# Side-chain swaps in a nanobody against a PqqD family protein

Target, a PqqD family protein from an Actinomycetes bacterium: MLDEIYTLRTPNVVSDEVGGETLAINLDTGAYYVIAPSALPVWRAISNGIRPSALLDDADDKRSAALSAFVEQVIAAGLVTASDIESTVDSSIEWNADGLLLQEFTDMADLLGLDPIHDADEVVGWPSANRPD

Starting nanobody binder, numbered sequentially: QVQLVESGGGLVQPGRSLRLSCAASGYTISGRILAWYRQAPGKQRELVASILSTGRTNYADSVKGRFTISRDNGKNTVYLQMNSLKPEDTAVYYCNVVGKDYWGQGTQVTVSS

Folding the sequences together gives this model.
Amino acid sequence: MLDEIYTLRTPNVVSDEVGGETLAINLDTGAYYVIAPSALPVWRAISNGIRPSALLDDADDKRSAALSAFVEQVIAAGLVTASDIESTVDSSIEWNADGLLLQEFTDMADLLGLDPIHDADEVVGWPSANRPD
Amino acid sequence: QVQLVESGGGLVQPGRSLRLSCAASGYTISGRILAWYRQAPGKQRELVASILSTGRTNYADSVKGRFTISRDNGKNTVYLQMNSLKPEDTAVYYCNVVGKDYWGQGTQVTVSS
Repeated sequence: MLDEIYTLRTPNVVSDEVGGETLAINLDTGAYYVIAPSALPVWRAISNGIRPSALLDDADDKRSAALSAFVEQVIAAGLVTASDIESTVDSSIEWNADGLLLQEFTDMADLLGLDPIHDADEVVGWPSANRPD
Repeated sequence: QVQLVESGGGLVQPGRSLRLSCAASGYTISGRILAWYRQAPGKQRELVASILSTGRTNYADSVKGRFTISRDNGKNTVYLQMNSLKPEDTAVYYCNVVGKDYWGQGTQVTVSS
């Protein structure tokens, strides 16, 4: 899993960066995902063909566990798919184990029906419309 | 009752164009994400193009530069302009509202010499 190469699962996934977060929708399910700003360096890397294991310079069980959990989450969400095309590693990528946060919204289709798009400027109610409270 | 009706398909030669329409009734498409899908015999249905409420579009790599999705909220209709058609584009084409299960009958597109 961490030694696999991934890319964004286009065209089934639409994503955009809004307000320092990445917003993604899985068009097969209608589920929405918010990728925290602290996770964006890792997300950009793995969604663009950098092996997740390349982000682990030294053995650190906390970082390895967090990265594994994050990669499992984005795969389970259907946001990435296997790729044969590897990108070069940028070893200056900084990230923290506690910052790999992915939030799922499965009821956003109902909120969109209540006019959350009028609160969103460019992409399906992002990001304020994704905060139901 | 929600209904999506696809039309505009047909039999055409390679290199020709078709324009598909999807008219919605019982459901207002304004503010929604619309997508076109296609299903060839013996294959899974695949996403071809999507259009956000803002007008931003996204395409499968196999159709980029040849297909254009558009919407007319006033007519409650979504379109797919299909240029430079290839035999590989042969399929039944469906529209749908993303996250909803309003599949219609689809419209057949056959590209053959």

All structures and outcomes here are computed predictions, and experiments might show otherwise.

Step 1. What S50D, Y59F and G99H produce is much weaker predicted binding. The original residues only graze the target: Ser50 at its Val14 and Leu27, Tyr59 at its Pro11, and Gly99 at its Thr29 and Gly30. The variant has no reliable pose, but a charge beside two hydrophobic side chains may be costly.

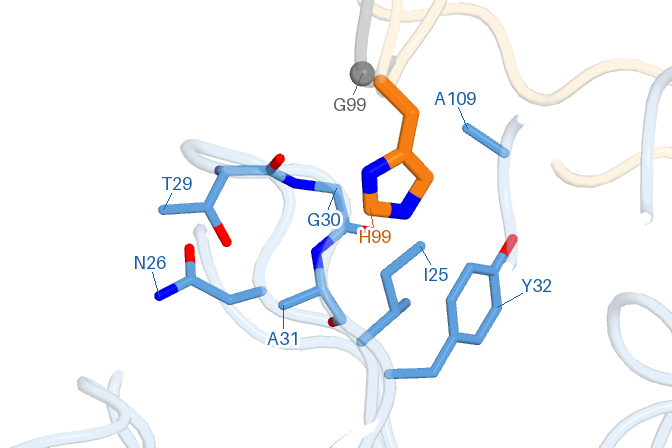
G99H overlaid on the earlier pose near target Thr29 and Gly30, with the old residue gray, the new orange and the target blue. Here and below, any dashes link polar atoms that lie close in one sampled model; the text counts only contacts that most of the models share.

Step 2. If R32N, R56L and G99F are engineered into the starting binder, the target is expected to find it a far looser partner. Binder Arg56, in CDR2, forms a salt bridge with target Asp16 and a hydrogen bond to the target's Ser15 backbone. Leucine can make neither, which may contribute, though the new contacts are uncertain.

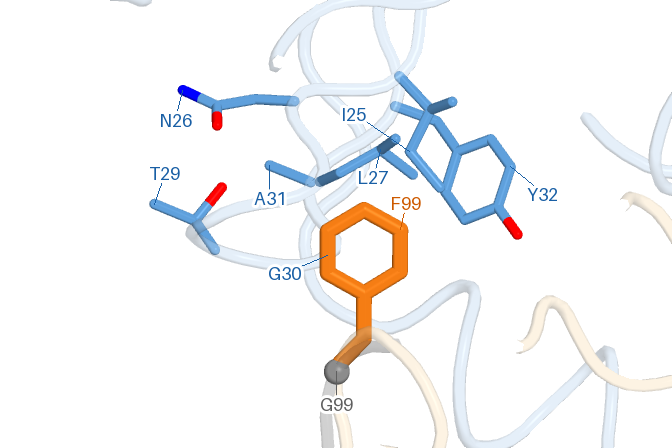
G99F overlaid on the earlier pose beside target Thr29, Gly30 and Tyr32.

Step 3. Set against the running best, R32K, V98I and G99Y are computed to bind worse. Binder Val98, in CDR3, rests against target Leu27. Enlarging both it and its neighbour could crowd that spot, but no dependable pose confirms this.

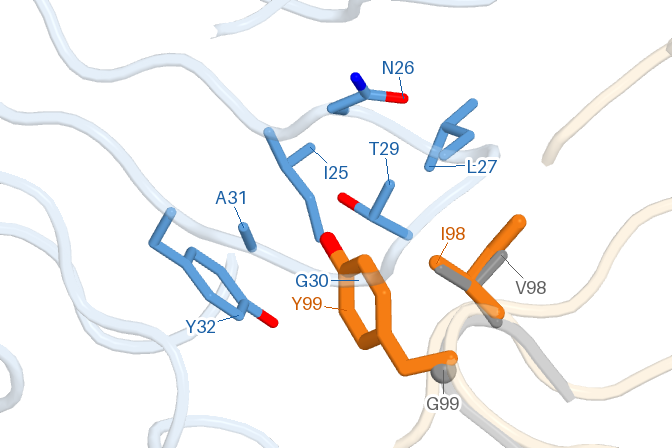
V98I and G99Y overlaid on the earlier pose near target Leu27, Thr29 and Gly30.

Step 4. The combination S50Y, L52P and N58T is likely a large setback for predicted binding. Binder Asn58 hydrogen-bonds to the backbone of target Pro11 and lies against target Val14. The variant's placement is unclear; the shorter threonine may not reach, and proline may distort CDR2.

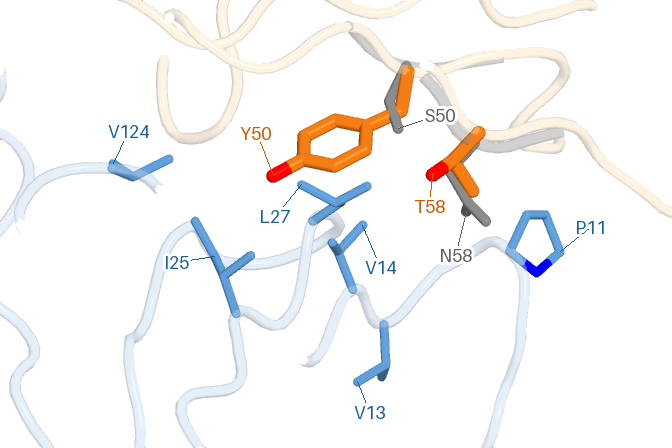
N58T and S50Y overlaid on the earlier pose near target Pro11, Val14 and Leu27.

Step 5. With G31L, R56Y and G99H in place, the target is modelled as far less well engaged than by the running best. Binder Gly31 has no lasting contact to lose, whereas tyrosine at 56 removes the charge paired with target Asp16. Without a trustworthy pose, that remains only a possible cause.

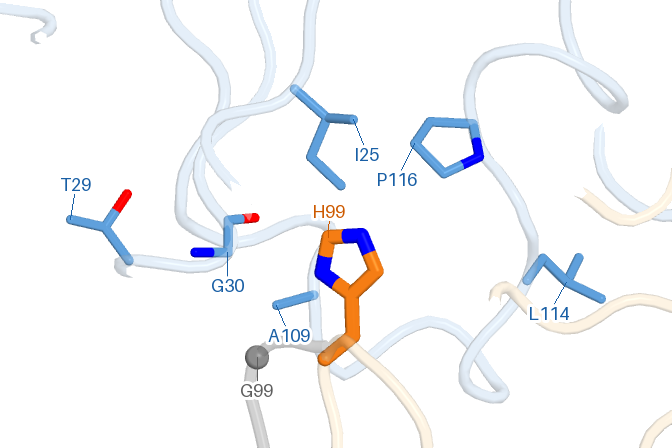
G99H with target Ile25, Thr29 and Gly30.

Step 6. For R32N, R56L and N58S, the predicted effect on binding is unfavorable. Both binder residues that hydrogen-bond to the target backbone are replaced, and no clear pose emerges. The contacts do not explain why the drop is smaller than in step 2.

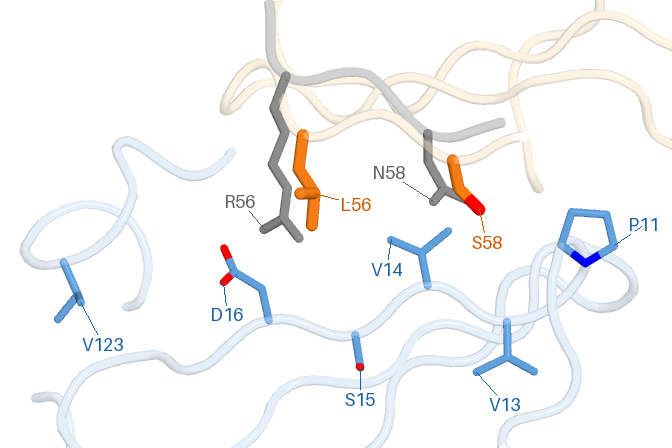
R56L and N58S with target Pro11, Val14, Ser15 and Asp16.

Step 7. What R32Q, L52I and V98F yield is much weaker computed binding. Phenylalanine keeps binder position 98 hydrophobic, but its ring may not fit where valine meets target Leu27. The variant cannot be placed reliably, and the other swaps may share the blame.

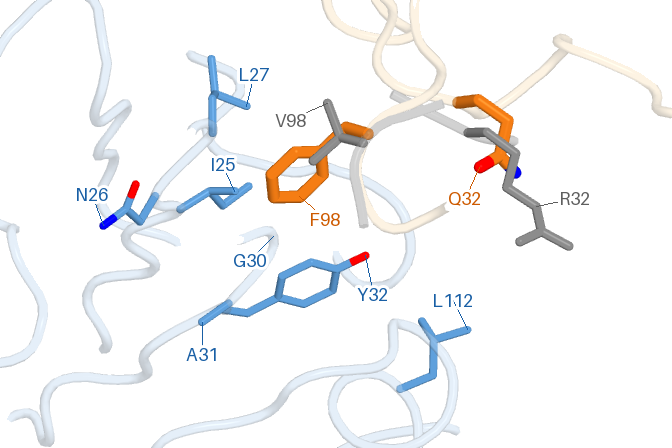
V98F and R32Q with target Ile25, Leu27 and Leu112.

Step 8. If N58E, Y59F and V98K are built in, the binder is predicted to be a far looser partner. Its new contacts are unresolved, but chemistry suggests two problems. Glutamate's side chain cannot donate a hydrogen bond to the backbone of target Pro11, and lysine brings a charge to hydrophobic target Leu27.

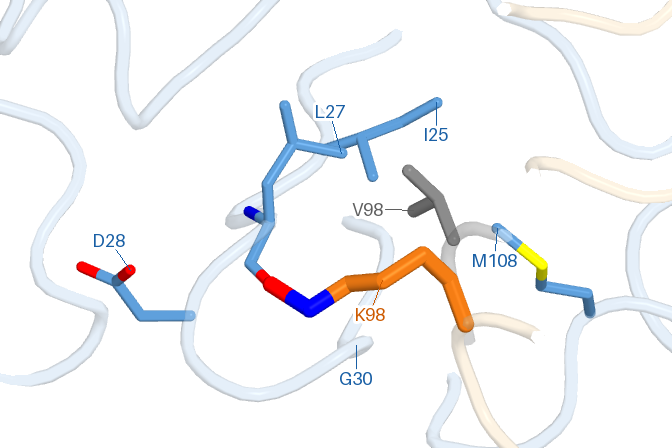
V98K with target Ile25, Leu27 and Asp28.

Step 9. Compared with the running best, R32N, R56L and V98A give far worse modelled binding. No convincing pose results. Leucine again cannot pair with target Asp16, and alanine offers target Leu27 less surface than valine, so both losses may count. The starting design remains the running best.

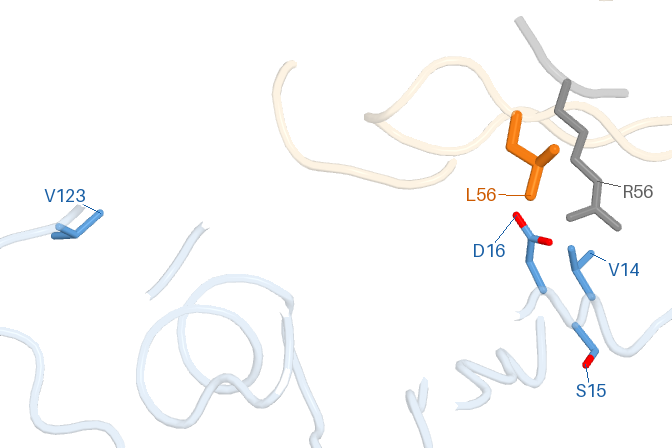
R56L with target Val14, Ser15 and Asp16.

Step 10. The pair S53N and G99K is likely an improvement in predicted binding. Binder Ser53 has no consistent contact, but Asn53 lies against target Gly125 and Trp126 and hydrogen-bonds to the latter's backbone. Binder Lys99 rests on target Gly30, which glycine only brushes, and hydrogen-bonds to the backbone of target Thr106. The pose shifts, so binder Tyr37 gains a hydrogen bond to target Asp28 while binder Asn58 loses its bond to target Pro11. Longer polar side chains seem to extend the binder's reach, though neither swap is tested alone. Both are carried forward.

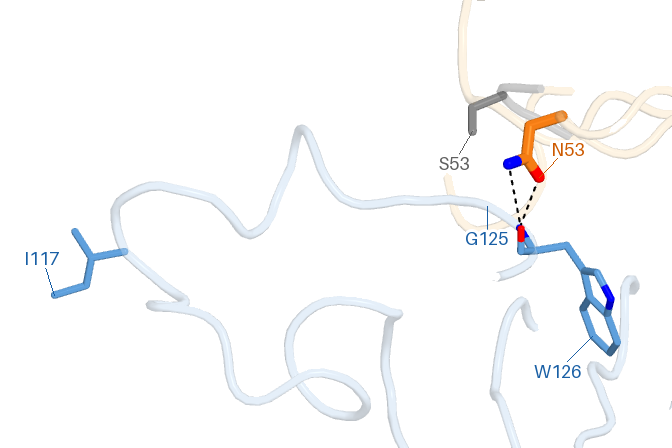
S53N with target Ile117, Gly125 and Trp126.

Step 11. With T54R, V98Y and K99L in place, the target is expected to be held far less well than by the running best. Binder Thr54 only skims target Trp126, so it has little to lose. Leucine lacks the amine that lysine offers target Thr106, and tyrosine may crowd target Leu27, although the variant's pose is unsettled.

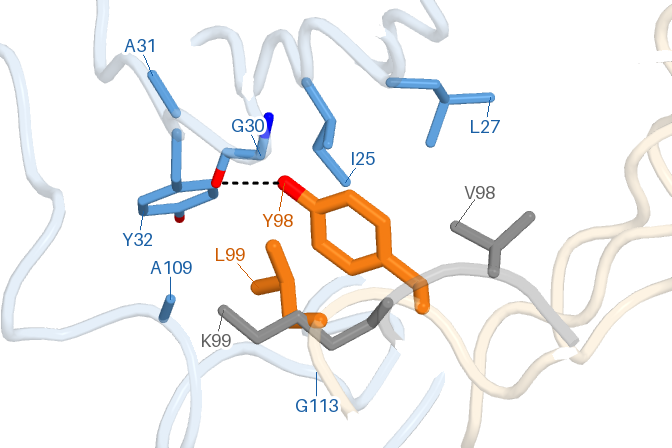
V98Y and K99L with target Leu27, Gly30 and Tyr32.

Step 12. For L52Y, N53G and V98Y, the computed effect on binding is strongly unfavorable. In the running best, binder Leu52 and Asn53 both lean on target Trp126. These swaps alter that patch and again put a ring at binder position 98. With no credible pose, the cause stays open.

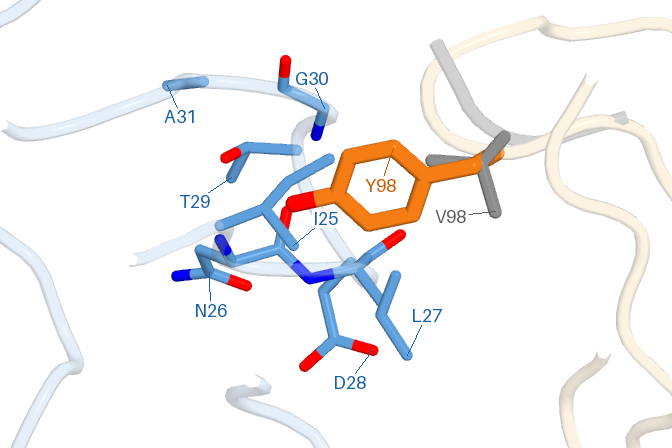
V98Y overlaid on the earlier pose near target Ile25, Leu27 and Asp28.

Step 13. What N53A and R56L produce is much weaker predicted binding. Binder Ala53 gives up the contacts with target Gly125 and Trp126 and merely grazes target Val123. Binder Leu56 loses the salt bridge to target Asp16 and finds no steady partner. As the pose shifts, binder Ile33 also leaves target Gly125. Binder Asn58 regains its bond to target Pro11 and binder Lys99 pairs with target Asp107, but these gains apparently cannot compensate.

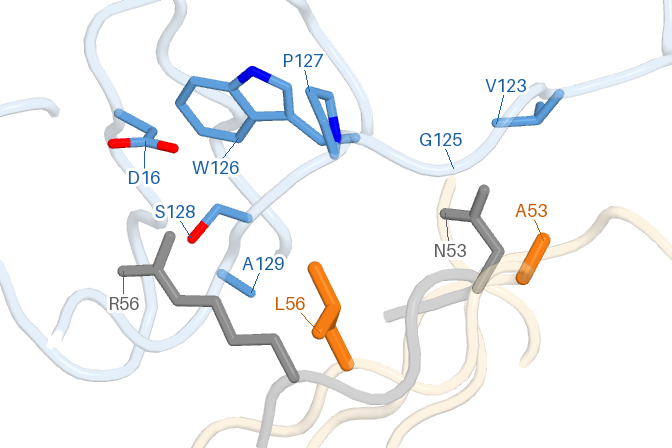
N53A and R56L with target Asp16, Val123, Gly125 and Trp126.

Step 14. If R32K, L52F and N53A are introduced, the target is predicted to find the binder a tighter partner. Binder Phe52 trades leucine's contact with target Trp126 for a hydrophobic cluster of target Val14, Ile25, Leu27 and Pro127, a surface suited to a broad ring. Binder Lys32 forms a salt bridge with target Asp119, replacing arginine's hydrogen bonds to the backbone of target Asp121 and Glu122. Binder Ala53 loses the bond to target Trp126, but binder Thr54 hydrogen-bonds to the backbone of target Pro127, which binder Arg56 now touches too. Thr54 also takes over from binder Ile33 against target Gly125. Since N53A is tolerated here, either R56L drives the loss in step 13 or the new contacts offset alanine's cost. All three swaps are carried forward.

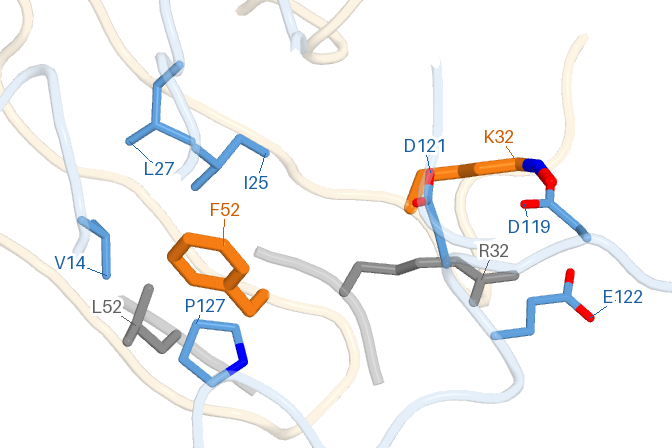
L52F and R32K with target Val14, Ile25, Leu27, Asp119 and Pro127.

Step 15. Relative to the running best, F52V and T57D are computed to bind far worse. Valine is probably too small to span the cluster that binder Phe52 covers. Binder Thr57 has no stable contact, but aspartate there could be unwelcome to this acidic target. No reliable pose separates these explanations, and neither swap is kept.

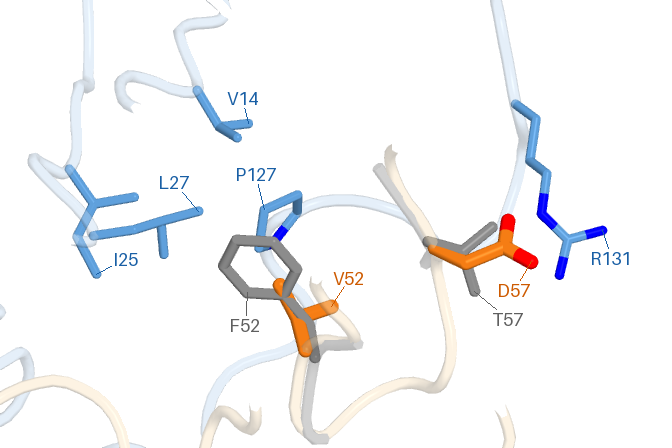
F52V and T57D overlaid on the earlier pose near target Val14, Ile25, Leu27 and Pro127.

The best design overall comes from step 14 and carries R32K, L52F, S53A and G99K relative to the start. It is predicted to bind far better than the starting nanobody, with moderate confidence in the modelled interface.

Final sequence: QVQLVESGGGLVQPGRSLRLSCAASGYTISGKILAWYRQAPGKQRELVASIFATGRTNYADSVKGRFTISRDNGKNTVYLQMNSLKPEDTAVYYCNVVKKDYWGQGTQVTVSS

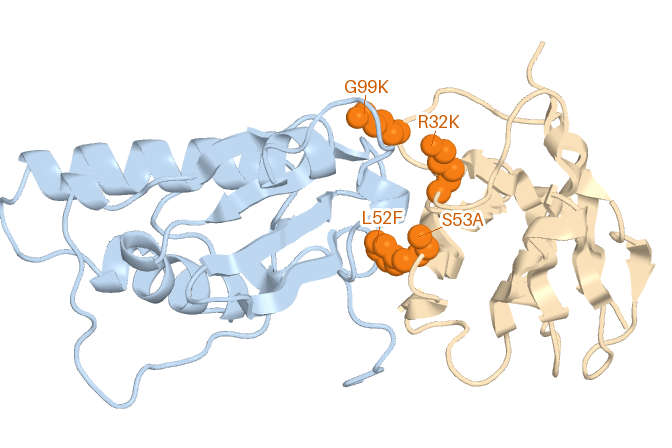
The whole final complex, with the target pale blue, the binder pale orange and the side chains that differ from the start as orange spheres.

The predictions favor a binder that covers the target's hydrophobic patch. Phenylalanine at binder position 52 spans target Val14, Ile25, Leu27 and Pro127, a compact valine at 98 meets target Leu27, and framework Leu47 and Ala60 rest on target Pro11. Around that patch, they favor positive charges, with binder Lys32, Arg56 and Lys99 pairing with target Asp119, Asp16 and Asp107 respectively. Binder Tyr37, Thr54 and Asn58 add hydrogen bonds to target Asp28 and the backbones of target Pro127 and Pro11.

The predictions disfavor designs that remove binder Arg56, replace Asn58 or Val98, shrink Phe52, put aspartate or tyrosine at 50, or put a ring or leucine at 99. Each of those changes appears only alongside other swaps, so these cautions are inferences from combinations.